The target is an MGMT family protein from Neisseriales.

Target sequence: MVSAATIKEAVYLVVAAIPSGHVMTYGDIAAMAGWPGRARMVGQLLGSLPEDTQLPWWRVVNAGRTISRRGLTGHDDLQRLILVEEGVTFETNHKIPLRYFYRPASVG

Starting nanobody binder, numbered sequentially rather than by an antibody scheme: EVQLAESGGGLVEPGGSLRLSCAASGRISRIIAMGWGRQAPGKQRELVATILSNGRTVYVDSVKGRFTISRDNAKNTVYLQMNSLKPEDTAVYYCNALSFNSSGNSEFSWGQGTQVTVSS

In silico complex, binder last:
Amino acid sequence: MVSAATIKEAVYLVVAAIPSGHVMTYGDIAAMAGWPGRARMVGQLLGSLPEDTQLPWWRVVNAGRTISRRGLTGHDDLQRLILVEEGVTFETNHKIPLRYFYRPASVG
Amino acid sequence: EVQLAESGGGLVEPGGSLRLSCAASGRISRIIAMGWGRQAPGKQRELVATILSNGRTVYVDSVKGRFTISRDNAKNTVYLQMNSLKPEDTAVYYCNALSFNSSGNSEFSWGQGTQVTVSS
């Protein structure tokens, strides 16, 4: 049995490595952390972020390459604003082009 | 569960300045971003400026260079310094906060708003 602290540490390490102007899906993060198929677990862990978090939670998006539309004027709008300021250009269908998706260890 | 109390709105001439304040209370230990939005008559509310828990600031393009968001290090208060105000900045300005509740779901909270009017 793998402890919750070990799973959390692995997921947070992957998220921390996402550079500015790039994103990863919940599923990609789960697979990179050693837990392929566990995208929901990543979402739950990101919902547990501490109040002083330095993690770039806004760089995590859903599998459809979109930001979840939970509301018109809240979290979704903030995430979009931050990504645009980091240089992400959204397509008219609200998808993020594949060129912004981070693939860790591109040389190693 | 986050309560937001904003103040500092008013009537100002074009080119003038105002400073808005917002104090947060309640479950403030889970706030990871605070900021400001605005709603002009007949328009949807839009985000204006945000300061993240790591100190990073983001702005909508229409206010860059004119508005500055800052945070009081004594905590739980953010300010919006609005300079070079234009008639198109006329709106109700709402403080906002992003927090996470105990279930791990995000909550995006809004204050009651303060009117800013820039009359030409």

Every structure and every verdict on binding here comes from prediction, not measurement.

Problem: What comes of changing isoleucine 28 to threonine and isoleucine 32 to arginine in the binder's CDR1 loop? Ile28 has no stable partner, while Ile32 rests against target Trp57.

Solution: The calculation favors this variant, which becomes the baseline. Arg32 keeps the Trp57 contact and hydrogen-bonds to the target backbone at Leu46, Gly47 and Leu49. Thr28 stays unengaged, so the likelier contributor is arginine, which suits the exposed carbonyls at a helix end.

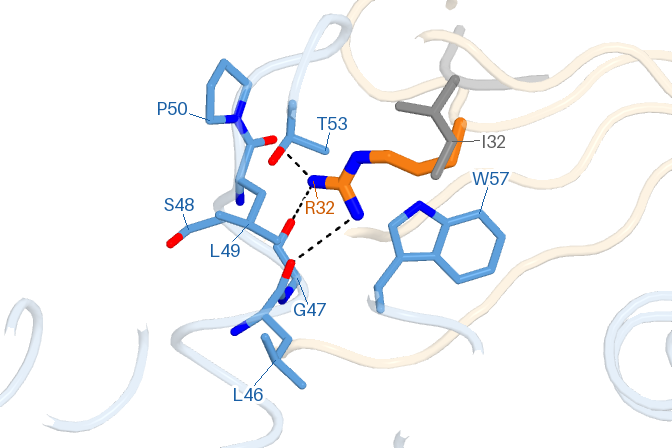
Isoleucine 32 (old, gray) to arginine (new, orange), with target residues including Leu46, Gly47 and Trp57 in blue. The close-ups each come from a single predicted structure, whose polar contacts are dashed; some don't hold up in repeat predictions, and the text doesn't count them.

Problem: What about arginine 30 to lysine in CDR1, with arginine 56 to proline in CDR2? Arg30 bonds to the backbone of target Gly47, and Arg56 forms salt bridges with target Glu85 and Glu86.

Solution: The pair is strongly disfavored, and no reliable binding mode emerges. Proline cannot make those salt bridges and may distort the loop, though lysine could share the blame.

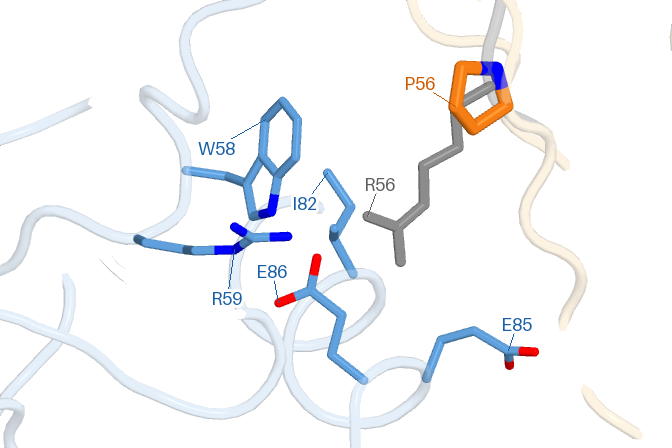
Arginine 56 to proline, near target Arg59, Glu85 and Glu86.

Problem: In CDR3, Phe100 lies against target Gly47 and His75. How does phenylalanine 100 to tryptophan fare?

Solution: It is disfavored by the calculation. The larger ring reaches target Tyr26, Leu46 and Trp57, but the binder shifts and its Leu98 and Ser106 release target His75, possibly outweighing the gain.

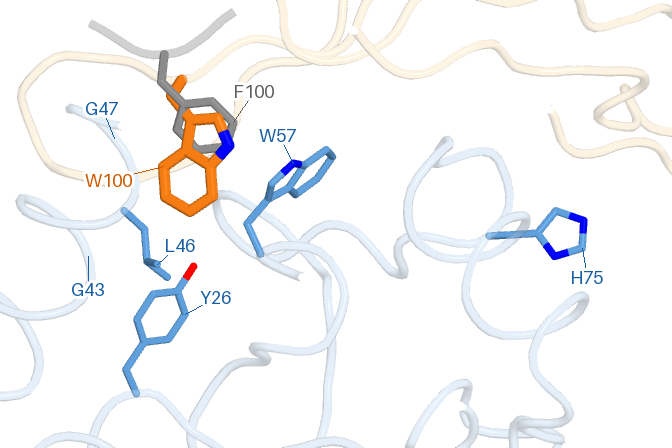
Phenylalanine 100 to tryptophan, among target Tyr26, Trp57 and His75.

Problem: What follows from reverting arginine 32 to isoleucine while changing valine 58 to tyrosine in CDR2? Arg32 holds the target backbone, and Val58 nestles against target Leu81, Ile82 and Glu85.

Solution: The calculation heavily disfavors this and cannot place the binder with confidence. The starting design docks with Ile32, so crowding by tyrosine is a reasonable suspect.

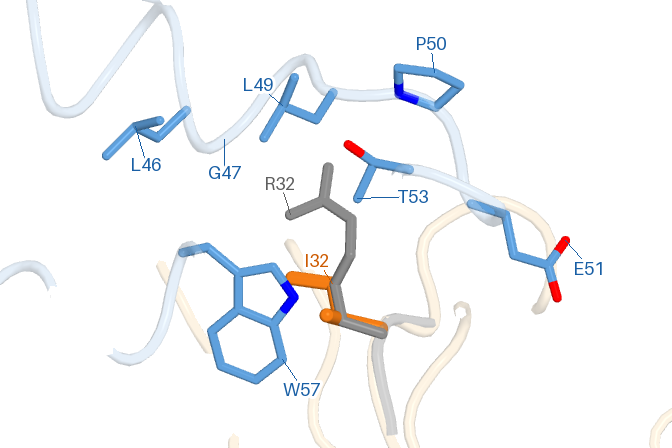
Arginine 32 to isoleucine, overlaid on the baseline pose near target Leu46, Leu49 and Trp57.

Problem: Ser106 in CDR3 hydrogen-bonds to target His75. Does serine 106 to glutamine make a difference?

Solution: The result is about even, and the baseline stays. Gln106 only grazes the target, while the binder shifts and its framework Arg45 pairs with target Asp76. Gains and losses may cancel.

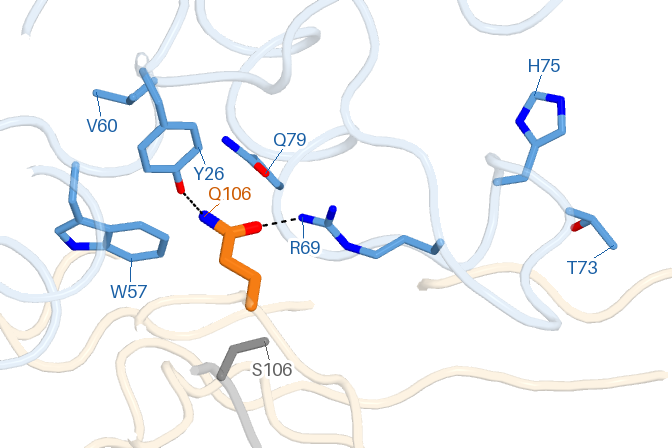
Serine 106 to glutamine, near target Tyr26, Arg69 and His75.

Problem: How do arginine 32 to lysine, serine 106 to glutamate and glutamate 107 to aspartate work together? Arg32 bonds to the target backbone and Ser106 to target His75, while CDR3's Glu107 has no lasting contact.

Solution: This variant is strongly disfavored. With no dependable model of the complex, the cause cannot be assigned to any one substitution.

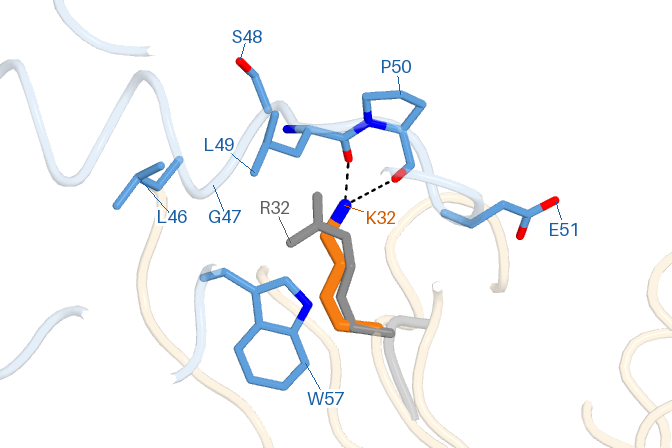
Arginine 32 to lysine, beside target Gly47, Leu49 and Trp57.

Problem: What happens with leucine 52 to isoleucine and serine 53 to glutamate in CDR2, plus leucine 98 to alanine in CDR3? Both leucines touch target Trp57 and nearby residues, and Ser53 contacts target Glu51.

Solution: The calculation disfavors the trio by a wide margin, leaving its placement uncertain. Poorer hydrophobic packing and repulsion from target Glu51 are both plausible causes.

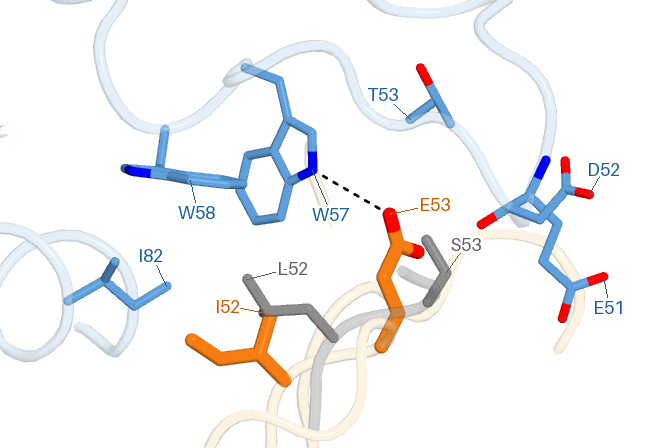
Leucine 52 to isoleucine and serine 53 to glutamate, near target Glu51, Trp57 and Trp58.

Problem: What of arginine 32 to lysine, asparagine 54 to phenylalanine and serine 103 to glycine? Arg32 bonds to the target backbone, CDR2's Asn54 skims target Thr53, Gln54 and Trp58, and CDR3's Ser103 brushes target Gln44.

Solution: The variant is neither favored nor disfavored, and is not kept. Phe54 packs where asparagine only skimmed, but Lys32 retains a backbone bond only to target Leu49. One effect may offset the other.

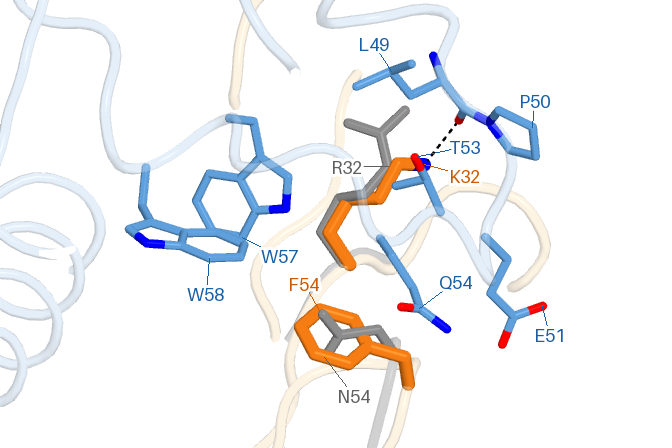
Arginine 32 to lysine and asparagine 54 to phenylalanine, with target Leu49, Gln54 and Trp58.

Problem: Ser102 in CDR3 has no regular target partner. What does serine 102 to threonine do?

Solution: The calculation is essentially indifferent, probably because threonine finds no partner either. The baseline stands.

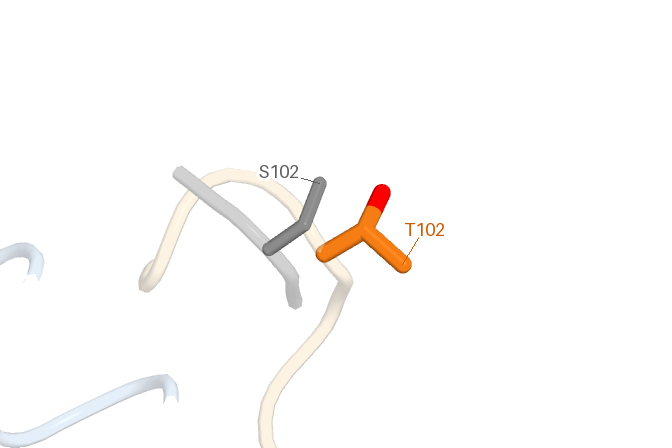
Serine 102 to threonine, with no target residue close enough to draw.

Problem: What if asparagine 54 to phenylalanine, phenylalanine 100 to tryptophan and serine 102 to threonine come together? Asn54 skims the target near Trp58, Phe100 meets target Gly47 and His75, and Ser102 is unengaged.

Solution: The combination is favored and becomes the baseline. Phe54 lies against target Asp52, Gln54 and Trp58. Trp100 meets target Leu46, Gly47 and Trp57 and hydrogen-bonds to the Gly43 backbone. Since tryptophan alone is disfavored, its value seems to depend on its companions.

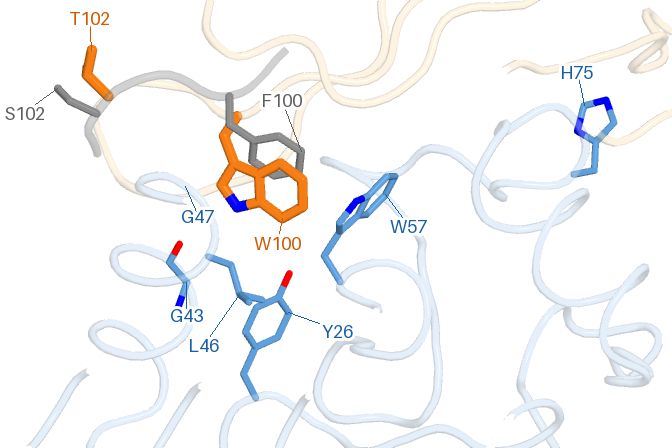
Phenylalanine 100 to tryptophan and serine 102 to threonine, with target Gly43, Leu46 and Trp57.

Problem: Thr50 in CDR2 touches target Leu78 and Leu81, while Asn105 in CDR3 touches nothing consistently. How do threonine 50 to isoleucine and asparagine 105 to histidine fare?

Solution: Together they are sharply disfavored. Ile50 adds target Ile82 to its neighbors and His105 remains unengaged, so the contacts do not explain the drop.

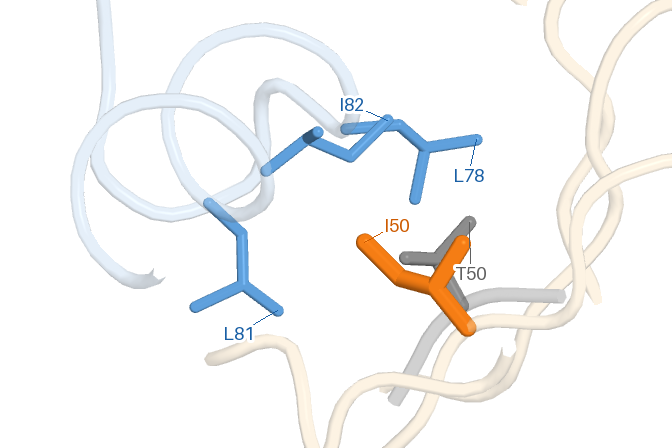
Threonine 50 to isoleucine, beside target Leu78, Leu81 and Ile82.

Problem: Asn101 in CDR3 brushes target Arg70. Does asparagine 101 to aspartate matter?

Solution: The calculation shows no real preference, and the baseline holds. Despite the opposite charges, the contact stays marginal.

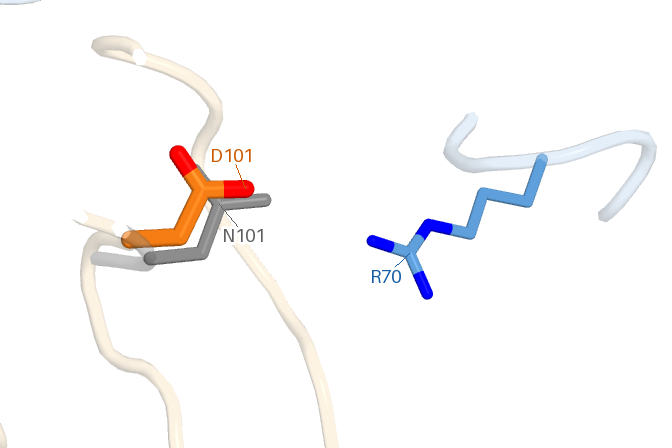
Asparagine 101 to aspartate, near target Arg70.

Problem: Arg32 now bonds to the target backbone at Gly47 and Leu49. What is the effect of arginine 32 to tyrosine?

Solution: Tyrosine is disfavored. The binder shifts, and the ring meets target Glu51 and Trp57 and hydrogen-bonds to His75, apparently a poor trade for the backbone bonds.

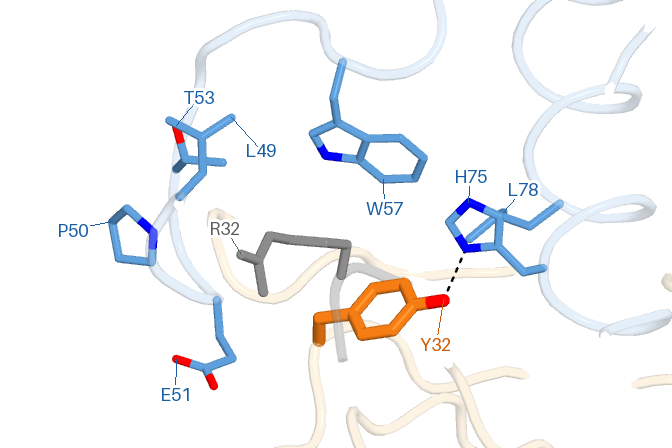
Arginine 32 to tyrosine, among target Glu51, Trp57 and His75.

Problem: How about glycine 35 to leucine, leucine 52 to phenylalanine and serine 53 to asparagine? Gly35 in CDR1 just reaches target Leu78, Leu52 sits against target Trp57, Trp58 and Ile82, and Ser53 touches target Glu51.

Solution: The calculation strongly disfavors the set and finds no trustworthy arrangement. Added bulk at positions 35 and 52 may overfill a snug interface.

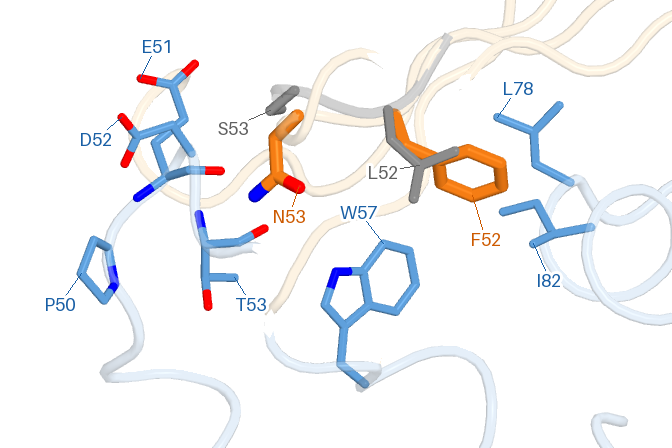
Leucine 52 to phenylalanine and serine 53 to asparagine, overlaid on the baseline pose near target Glu51, Trp57 and Ile82.

Problem: What results from serine 53 to arginine, asparagine 101 to aspartate and serine 106 to glutamine? Ser53 touches target Glu51, Asn101 grazes target Arg70, and Ser106 now bonds to target Arg69.

Solution: Favored by the calculation, this becomes the baseline. Arg53 forms a salt bridge with target Glu51, and Gln106 hydrogen-bonds to target Tyr26. Asp101 and Gln106 were each neutral earlier, which suggests a role for the new charge pair without isolating it.

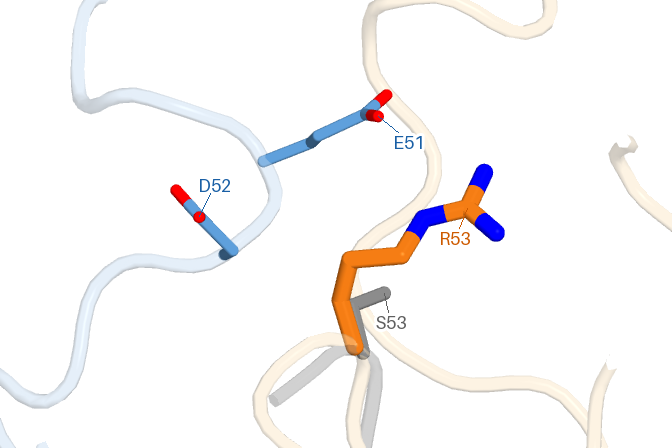
Serine 53 to arginine, beside target Glu51 and Asp52.

Problem: Ser99 in CDR3 makes no lasting target contact. What does serine 99 to arginine do?

Solution: It is favored and carried forward. Arg99 has no stable partner either, but binder Arg30 and Ile31 gain backbone hydrogen bonds to target Glu51. The effect may be indirect, perhaps through loop shape.

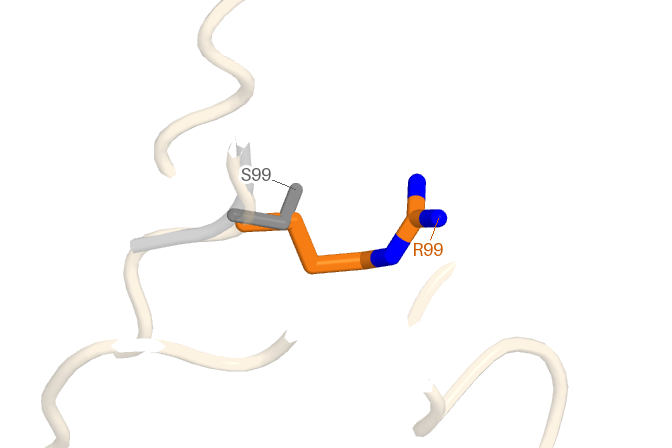
Serine 99 to arginine, with no target residue near enough to show.

Problem: Glu107 also lacks a steady partner. How does glutamate 107 to aspartate fare alone?

Solution: The calculation favors it, and it joins the baseline. Asp107 forms a salt bridge with target Arg70, and binder Ala33 settles against target Trp57 and Leu78. The shorter side chain probably positions the same charge better.

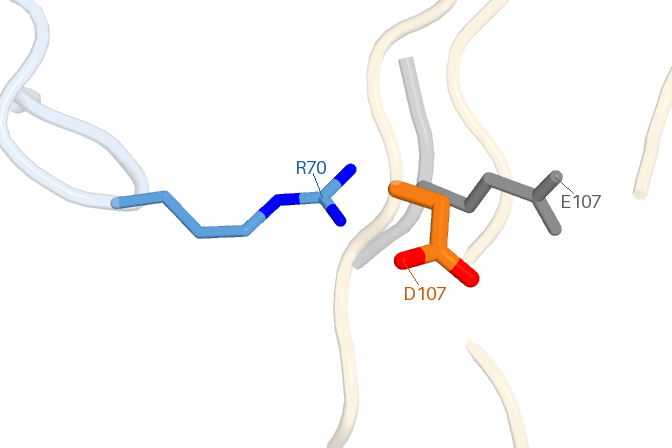
Glutamate 107 to aspartate, beside target Arg70.

Problem: Arg32 bonds to the target backbone and lies along target Glu51, Thr53 and Trp57. What comes of arginine 32 to alanine?

Solution: Alanine is heavily disfavored. Only the Glu51 contact survives, and neighboring binder Ala33 loses its packing, supporting the idea that arginine anchors this loop.

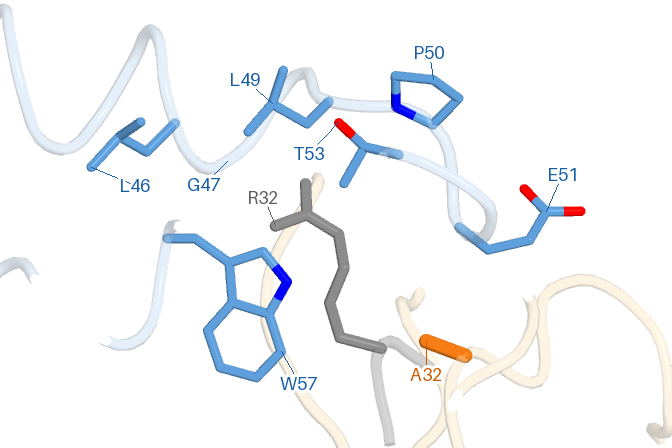
Arginine 32 to alanine, near target Gly47, Glu51 and Trp57.

The best design overall is the baseline that includes Asp107, and its predicted binding is far better than that of the start. It also carries Thr28, Arg32, Arg53, Phe54, Arg99, Trp100, Asp101, Thr102 and Gln106.

Final sequence: EVQLAESGGGLVEPGGSLRLSCAASGRTSRIRAMGWGRQAPGKQRELVATILRFGRTVYVDSVKGRFTISRDNAKNTVYLQMNSLKPEDTAVYYCNALRWDTSGNQDFSWGQGTQVTVSS

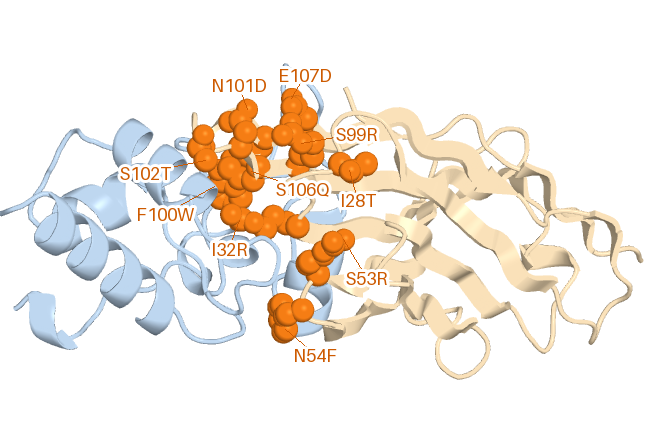
The final complex, with the target pale blue, the binder pale orange and substituted side chains as orange spheres.

Against this target, the predictions favor a long hydrogen-bond donor at binder position 32, ideally arginine, to reach the target backbone from Leu46 to Leu49. They favor keeping binder Thr50, Leu52, Val58 and Leu98 on the hydrophobic surface formed by target Trp57, Trp58, Leu78, Leu81 and Ile82, with aromatic side chains introduced together at binder positions 54 and 100. Around that core, they favor complementary charges: binder Arg53 with target Glu51, binder Arg56 with target Glu85 and Glu86, and binder Asp107 with target Arg70. Binder Arg99 helps without a direct contact.

The predictions argue against alanine or tyrosine at position 32, and against Trp100 on its own. Proline at 56, glutamate at 53, isoleucine at 50, alanine at 98 and extra bulk at 35, 52 or 58 also call for caution, although each appears only alongside other substitutions.